Mutating a nanobody against a bacterial HicB-like antitoxin

The target was a bacterial protein containing the HicB-like antitoxin domain of a toxin-antitoxin system.

Target sequence: MLYPAYVHIGDDQHAHGVTIPDFPGCFSAADEWEDLPHMIQEAAEVYFEGEDMPVPAPTPLEQLAANPEYQGGVWLLVDIDLSKLKVKAKRVNITMSENLLHEIDRYAEQYHMTRSGLLAQAADQYIHRKQSA

Starting nanobody, numbered sequentially along the chain: QVQLQESGGGLVQPGGSLRLSCSASGSISSLDILGWYRQALGKQRELVANILSSGKTYYIDSVKGRFTISRDNAKNMVYLQMNSLKPEDTAVYFCNALRLTDGSTPRWDKYWGQGTQVTVSS

Computed backbone of the complex, before any changes:
Amino acid sequence: MLYPAYVHIGDDQHAHGVTIPDFPGCFSAADEWEDLPHMIQEAAEVYFEGEDMPVPAPTPLEQLAANPEYQGGVWLLVDIDLSKLKVKAKRVNITMSENLLHEIDRYAEQYHMTRSGLLAQAADQYIHRKQSA
Amino acid sequence: QVQLQESGGGLVQPGGSLRLSCSASGSISSLDILGWYRQALGKQRELVANILSSGKTYYIDSVKGRFTISRDNAKNMVYLQMNSLKPEDTAVYFCNALRLTDGSTPRWDKYWGQGTQVTVSS
């Protein structure tokens, strides 16, 4: 999802500094421009880690750009992967047939996955599958 | 204010291991982002790994599972453990640190070490 990011461009002594207005107190930086996307993503992941609060929706850029408190920097739109925010593993017990579990474990071993990782990925794909009509 | 000095580079055979160290002249607990970059001959300098003050780490795809970044705040050290080294890992490796300064406009100070050569060849 695209979020406005406010960037103070670096120089010989300073890195590029990034603020995400929709995530108050979420700061990030990088010395190189190509590093900013992953630095911003990791900062957002830390910001929301273990938090109960909902992820705020992006504020329209034209609204933020009208705020006179933002000076000396430039605006960018940054793609943040919201599915990686608030990741919290929860232990659960499930029951399934021995034959299915054996197939799951064989597949996981073949593709270097954990049992829980395979199950989570399969469930996610099924839930978000595109339905053809 | 902060000075960074790398050590631990050298010549190693493919499949070997090296541990790079970066010492800081000040407390690294005040540094918000610590990292390792590398520059191969004739190439642009590239990020290898970062570690945030939270302990969260990032690695470029070509080193995932082989390299581990860590920090020891008590010793003011940043490390890069490099396992299963390949000829493609041959480069000068630089320690990098970023610090958010206070002020009316938040700025990020950057600090670089001098670099240490890593050469992977048979």
């Amino acid at each position: 999802m695209l979020y406005p990011a406010y960037v103070h461009i670096g120089d010989d002594q300073h890195a590029h500094g990034v603020t995400i207005p929709d995530f108050p107190g979420c700061f990030s930086a990088a010395d190189e421009w190509e590093d900013l996307p992953h630095m911003i993503q990791e900062a957002a992941e830390v910001y929301f880690e273990g938090e109960d609060m909902p992820v705020p929706a992006p504020t329209p850029l034209e609204q933020l750009a009208a705020n006179p408190e933002y000076q000396g920097g430039v605006w960018l739109l940054v793609d943040i992967d919201l599915s990686k925010l608030k990741v919290k593993a929860k232990r659960v017990n499930i029951t399934m047939s021995e034959n299915l579990l054996h197939e799951i474990d064989r597949y996981a071993e073949q593709y270097h996955m954990t049992r829980s990782g395979l199950l989570a990925q399969a469930a996610d794909q099924y839930i978000h599958r595109k339905q053809s009509a | 204010q902060v000075q960074l000095q790398e050590s631990g580079g050298g010549l190693v055979q493919p499949g070997g291991s090296l541990r790079l160290s970066c010492s800081a002249s000040g407390s690294i607990s005040s540094l918000d982002i610590l990292g390792w970059y590398r520059q191969a001959l004739g190439k642009q300098r590239e990020l290898v790994a970062n570690i945030l003050s939270s302990g969260k780490t990032y690695y470029i795809d070509s080193v995932k599972g082989r390299f581990t970044i860590s920090r020891d705040n008590a010793k003011n050290m940043v490390y890069l453990q490099m396992n299963s080294l390949k000829p493609e890992d041959t480069a000068v490796y630089f320690c990098n640190a970023l610090r958010l300064t206070d002020g009316s406009t938040p700025r990020w100070d950057k600090y670089w070490g001098q670099g240490t050569q890593v050469t992977v060849s048979s």

All structures and binding effects described here were predicted by computation, and none was measured.

1. With L98->Q in place, predicted binding was far weaker than for the starting design, the first template. In CDR3, L98 had rested against target A15, A29 and A30, while the variant could not be placed reliably on the target. A patch of alanines offers a polar amide little in exchange for the water it sheds, which probably explains the loss.

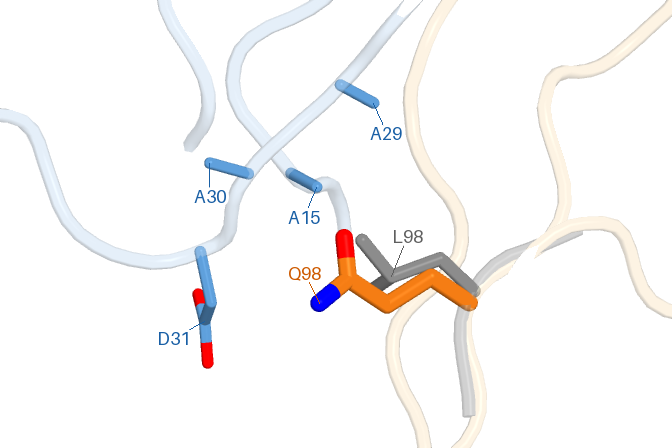
L98->Q laid onto the earlier pose near target A15, A29 and A30, with the old side chain gray, the new one orange and target residues blue. Throughout, dashed lines are the polar contacts of just the one model drawn; only those that persist from model to model count as bonds in the text.

2. For Y58->L + T105->I, computed binding was far lower. Y58 in CDR2 had contacted target H38 and E42, and T105 in CDR3 had touched target H8. Both mutations replaced a hydroxyl-bearing side chain with plain hydrocarbon. No dependable complex emerged, and the damage could not be assigned to either one.

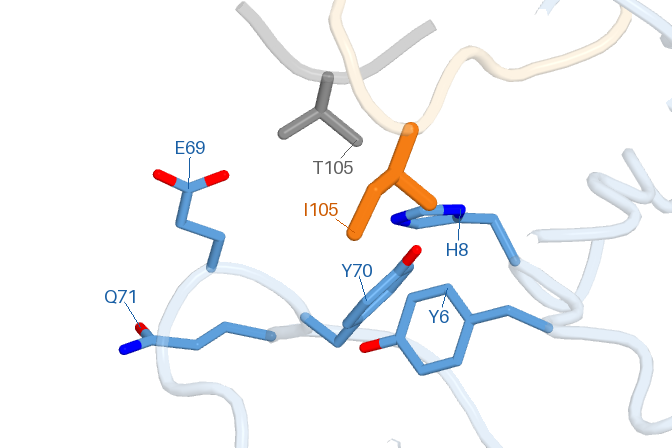
T105->I laid onto the earlier pose, beside target Y6, H8 and Y70.

3. Following I33->W + N50->L, the modelled complex was far less stable. I33 in CDR1 had leaned on target M39, and N50 in CDR2 had only grazed target H38 and M39. The variant's position was uncertain. Crowding around that methionine by the much larger tryptophan is plausible, although losing the asparagine's amide may also have mattered.

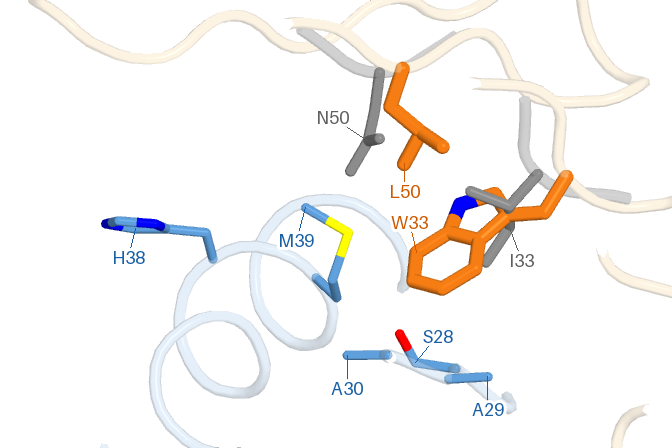
I33->W + N50->L with target A29, H38 and M39.

4. The pair L52->N + T105->L worsened predicted binding. L52 in CDR2 had brushed target M39, E42 and V46, and asparagine kept only the faint contact with V46. L105 still met target H8 and also reached Y6 and Y70, while binder R107 gained a contact with target H8. These additions do not explain the decline, but they show that touching more of the target need not help.

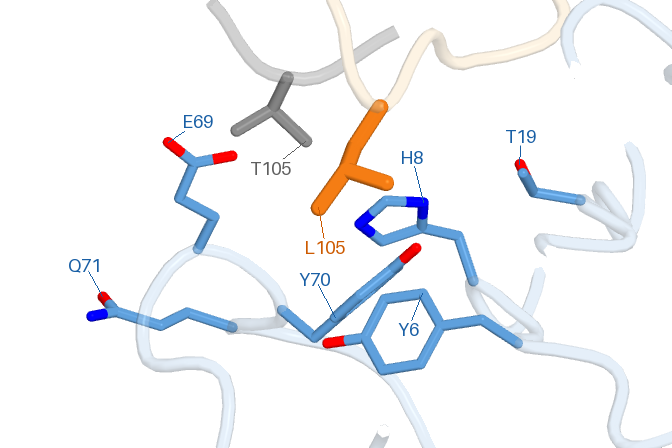
T105->L near target Y6, H8 and Y70, with the old binder laid onto the new pose.

5. With L98->V in place, binding was expected to be far weaker than for the template, and no trustworthy bound arrangement was found. Valine is hydrophobic like leucine, but it is shorter and branches closer to the backbone. Covering target A15, A29 and A30 therefore seemed to require leucine's reach and shape as well as its greasiness.

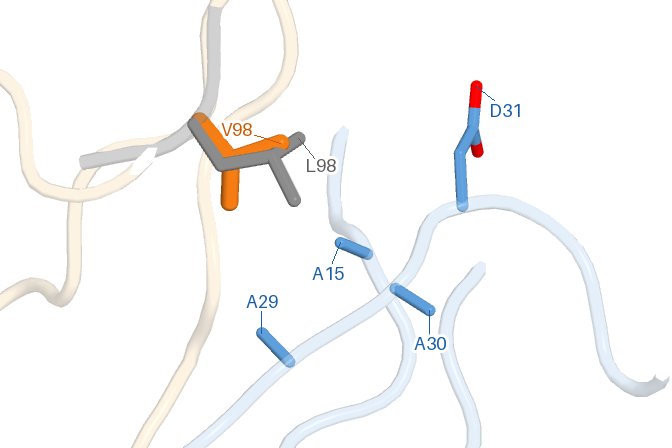
L98->V laid onto the earlier pose, facing target A15, A29 and A30.

6. For K110->A, predicted binding was far lower. K110 in CDR3 had lain along target D12, Q13 and H14, hydrogen-bonded to the backbones of target D11 and Q13, and formed a salt bridge with target D31. The variant had no well-defined placement. Alanine could in principle keep the main-chain bond to Q13, so the missing length or charge was the likelier cause.

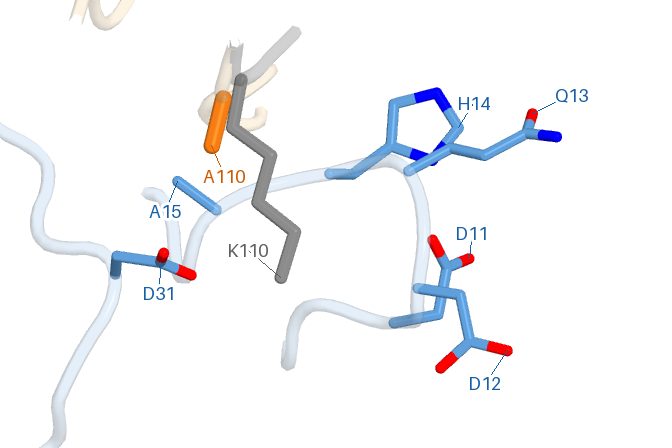
K110->A laid onto the earlier pose, with target D11 through A15 and D31.

7. Following N50->Y + K110->S, the computed complex was far less stable, and its geometry was unreliable. Tyrosine put a large ring where N50 had skimmed target H38 and M39, while serine removed the long side chain between the target's D11 to H14 loop and D31. The result echoed K110->A, though the tyrosine could have contributed too.

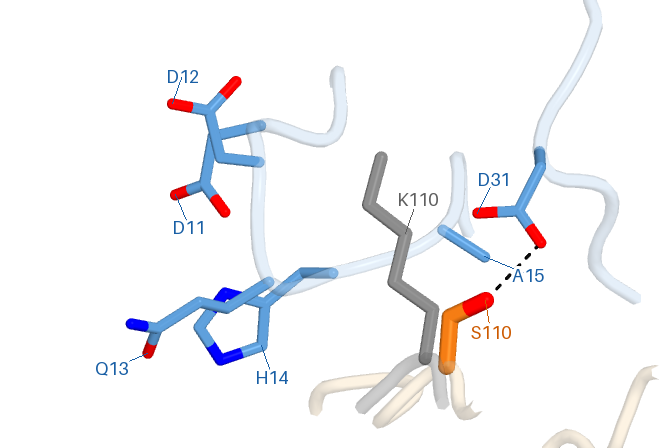
K110->S beside target D11 through A15 and D31.

8. With K56->S in place, predicted binding was stronger than for the template. K56 in CDR2 had stretched across target helix residues E42, E45 and V46, forming a salt bridge with E45. Serine traded this for a hydrogen bond to target E42, which also gained a contact with binder L52 and lost one with binder Y58. A short polar residue may have let CDR2 settle better against the helix, and an exposed salt bridge is often worth little. This variant became the template.

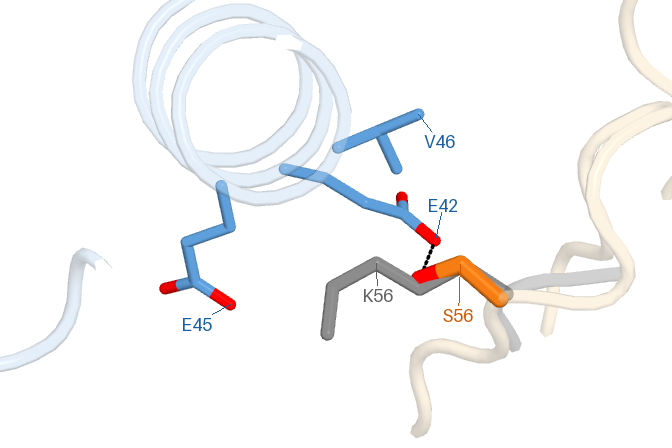
K56->S with target E42, E45 and V46.

9. Combining Y58->D + W108->F improved modelled binding. D58 kept the contact with target H38 and added a hydrogen bond to it, but brought a negative charge close to target E42. In CDR3, F108 retained the main-chain hydrogen bond to target A15 and lay over G17, S28 and A29, a smaller footprint than tryptophan's. Binder P106 now met target G17, V18 and F27, perhaps because the smaller ring let the loop sit closer. Neither mutation was tested alone, and both entered the template.

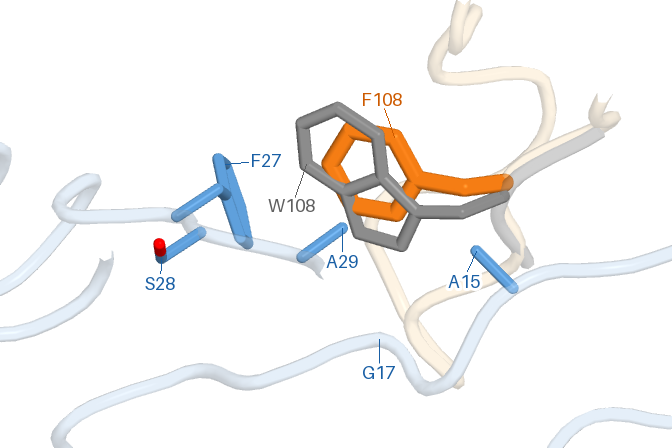
W108->F near target A15, G17, F27, S28 and A29, with the old binder laid onto the new pose.

10. For D58->Y + G103->T, predicted binding was higher. The restored tyrosine still touched target H38, giving up the hydrogen bond but removing the like charge near target E42. In CDR3, T103 sat against target F27, which glycine had hardly reached. Either change could have helped. Target D31 meanwhile gained a hydrogen bond from binder N96, and lost both its salt bridge with binder K110 and its hydrogen bond with binder W112. The pair was carried forward as the new template.

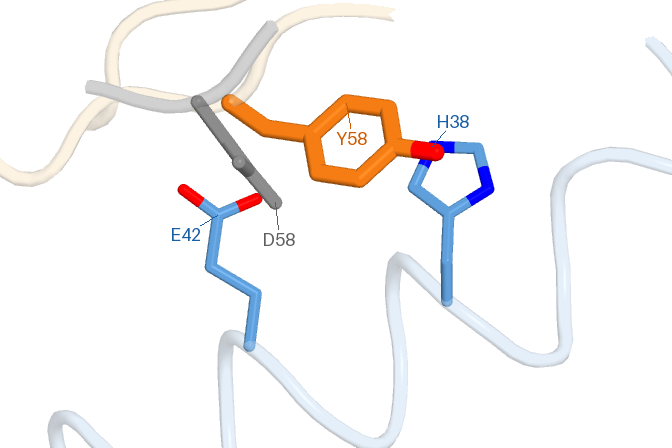
D58->Y beside target H38 and E42.

11. Following F108->M, the complex was predicted to be far less stable. Phenylalanine had covered target G17, F27, S28 and A29 while its backbone bonded to target A15, and the methionine variant found no convincing fit. Since both tryptophan and phenylalanine had supported a complex, this strand surface probably prefers a flat, rigid ring to a flexible chain.

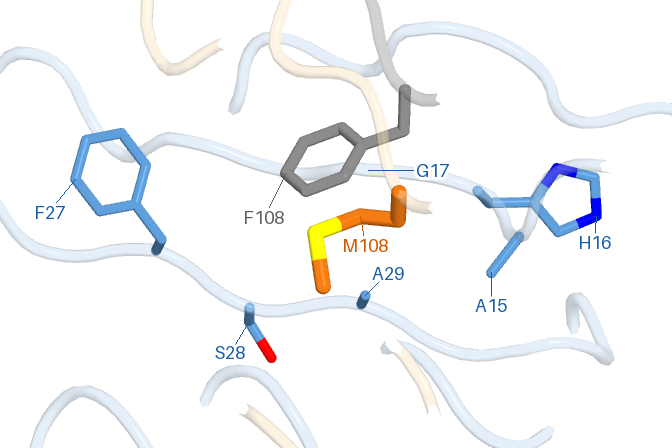
F108->M with target A15, G17, F27, S28 and A29.

12. With Y58->T + R107->Q in place, computed binding was weaker than for the template. T58 hydrogen-bonded to target E42 but left target H38, as did binder framework residue L47. R107 in CDR3 had hydrogen-bonded to target H8 and H14 and paired with the charge of target D11, whereas glutamine held only H14. Losses at either site could account for the result.

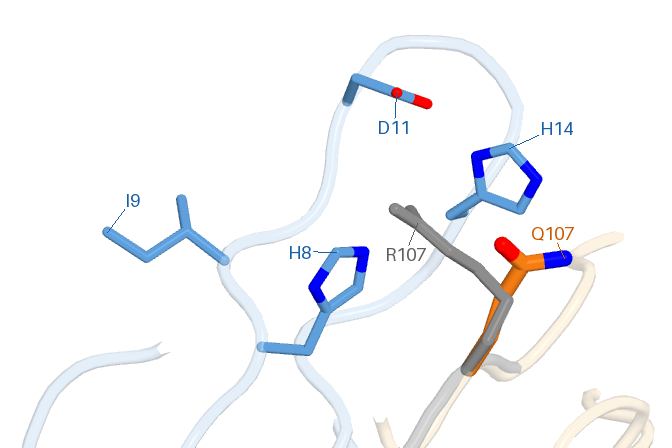
R107->Q near target H8, D11 and H14.

13. The mutation T103->W worsened predicted binding. Both threonine and tryptophan contacted target F27, so the contacts offer no explanation. Supplying a large aromatic partner for that phenylalanine was evidently no advantage.

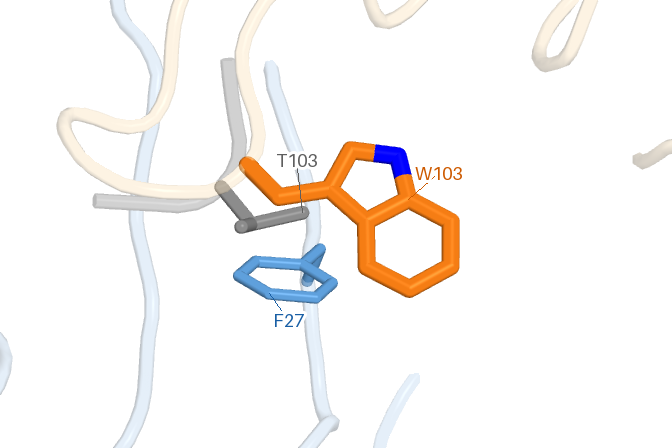
T103->W next to target F27.

14. For L52->R + R107->L, modelled binding was roughly steady. L52 had simply touched target E42, while arginine formed a salt bridge with it, reached target A43, and hydrogen-bonded to target S28 and the M39 backbone. L107 stayed against target H8 and H14 without arginine's hydrogen bonds or salt bridge. Binder I33 and L98 lost target A29 and A30 respectively, and binder N50 lost its hydrogen bond to target E42. Gains and losses may have cancelled, and the template was kept.

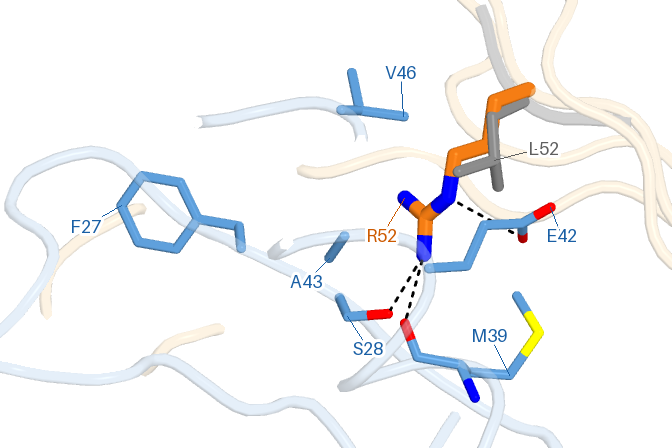
L52->R near target S28, M39, E42 and A43, with the old binder laid onto the new pose.

15. Following I33->F, the computed complex was far less stable. In the template, isoleucine bridged target A29 and M39, but phenylalanine met only M39. Binder N50, L98 and R107 lost packing against target M39, A30 and H8 respectively, although binder Y37 gained a hydrogen bond to target D35. Such scattered losses suggest that the ring nudged the two surfaces out of alignment.

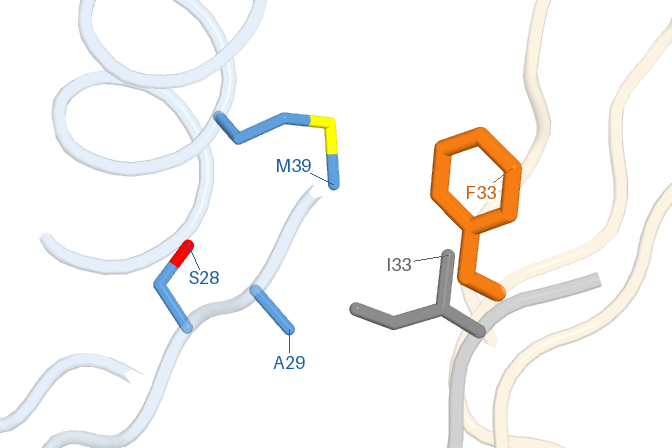
I33->F with target S28, A29 and M39.

16. With I33->V in place, predicted binding was weaker than for the template. Valine, one carbon smaller, kept target M39 but lost A29. Binder L98 again lost target A30, and binder R107 lost its salt bridge to target D11 and hydrogen bond to target H14. Underfilling this spot appeared costly, though less so than overfilling it with phenylalanine.

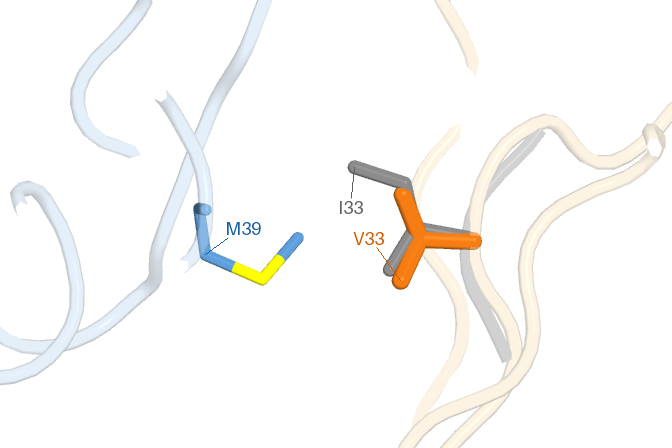
I33->V beside target M39, with the old binder laid onto the new pose.

17. Introducing S56->R + L98->R made expected binding far worse. R56 touched target V46 in place of serine's hydrogen bond to target E42, and that glutamate switched its contact from binder L52 back to Y58. R98 kept target A15 and A29 and bonded to the A29 backbone, but lost A30. Both a charge on the alanine patch and the return of a long basic residue at 56 were plausible causes.

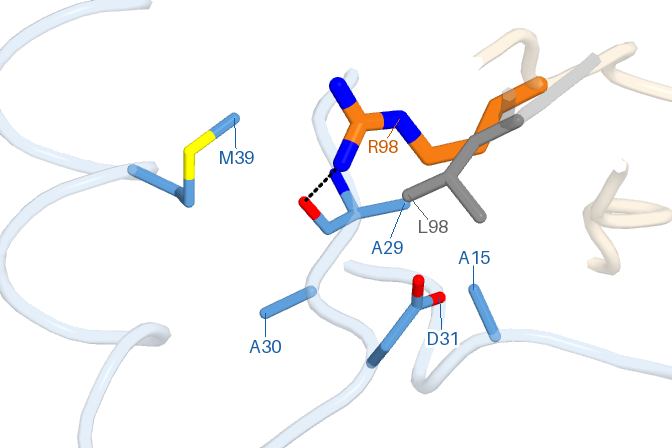
L98->R with target A15, A29, A30, D31 and M39.

The best design was variant 10, which was predicted to bind far better than the start, with a confidently modelled interface. It carried K56->S + G103->T + W108->F, position 58 having returned to tyrosine.

Final nanobody: QVQLQESGGGLVQPGGSLRLSCSASGSISSLDILGWYRQALGKQRELVANILSSGSTYYIDSVKGRFTISRDNAKNMVYLQMNSLKPEDTAVYFCNALRLTDTSTPRFDKYWGQGTQVTVSS

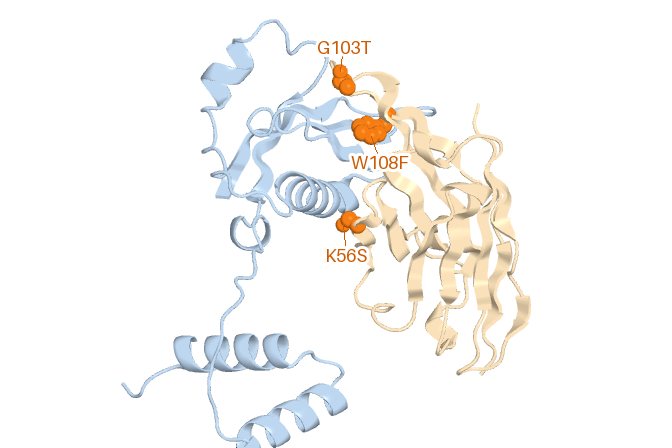
The final complex, with the target pale blue, the binder pale orange and side chains that differ from the start as orange spheres.

Against this target, the predictions favor closely fitted hydrophobic side chains over the small residues of its strands. That means leucine at binder position 98 on target A15, A29 and A30, isoleucine at 33 between target A29 and M39, and an aromatic ring at 108, phenylalanine in the best design. Binder L100, T103 and P106 extend this surface around target F27.

Along the target's H8 to H14 stretch, they favor the long basic side chains of binder K110 and R107. The evidence is firmer for K110, and because its salt bridge disappeared in an improved design, its fit along the loop may matter most. On the target helix, they favor a small hydrogen-bonding residue at binder position 56 facing target E42, with binder Y58 and L47 resting against target H38.

The models argue against a polar or shorter residue at binder position 98, a larger or smaller one at 33, methionine at 108, truncation at 110 and tryptophan at 103. Aliphatic replacements at 105 also deserve caution, although they were only tried alongside other mutations. Overall, the fit of each side chain was a better guide to predicted binding than added bulk or extra contacts.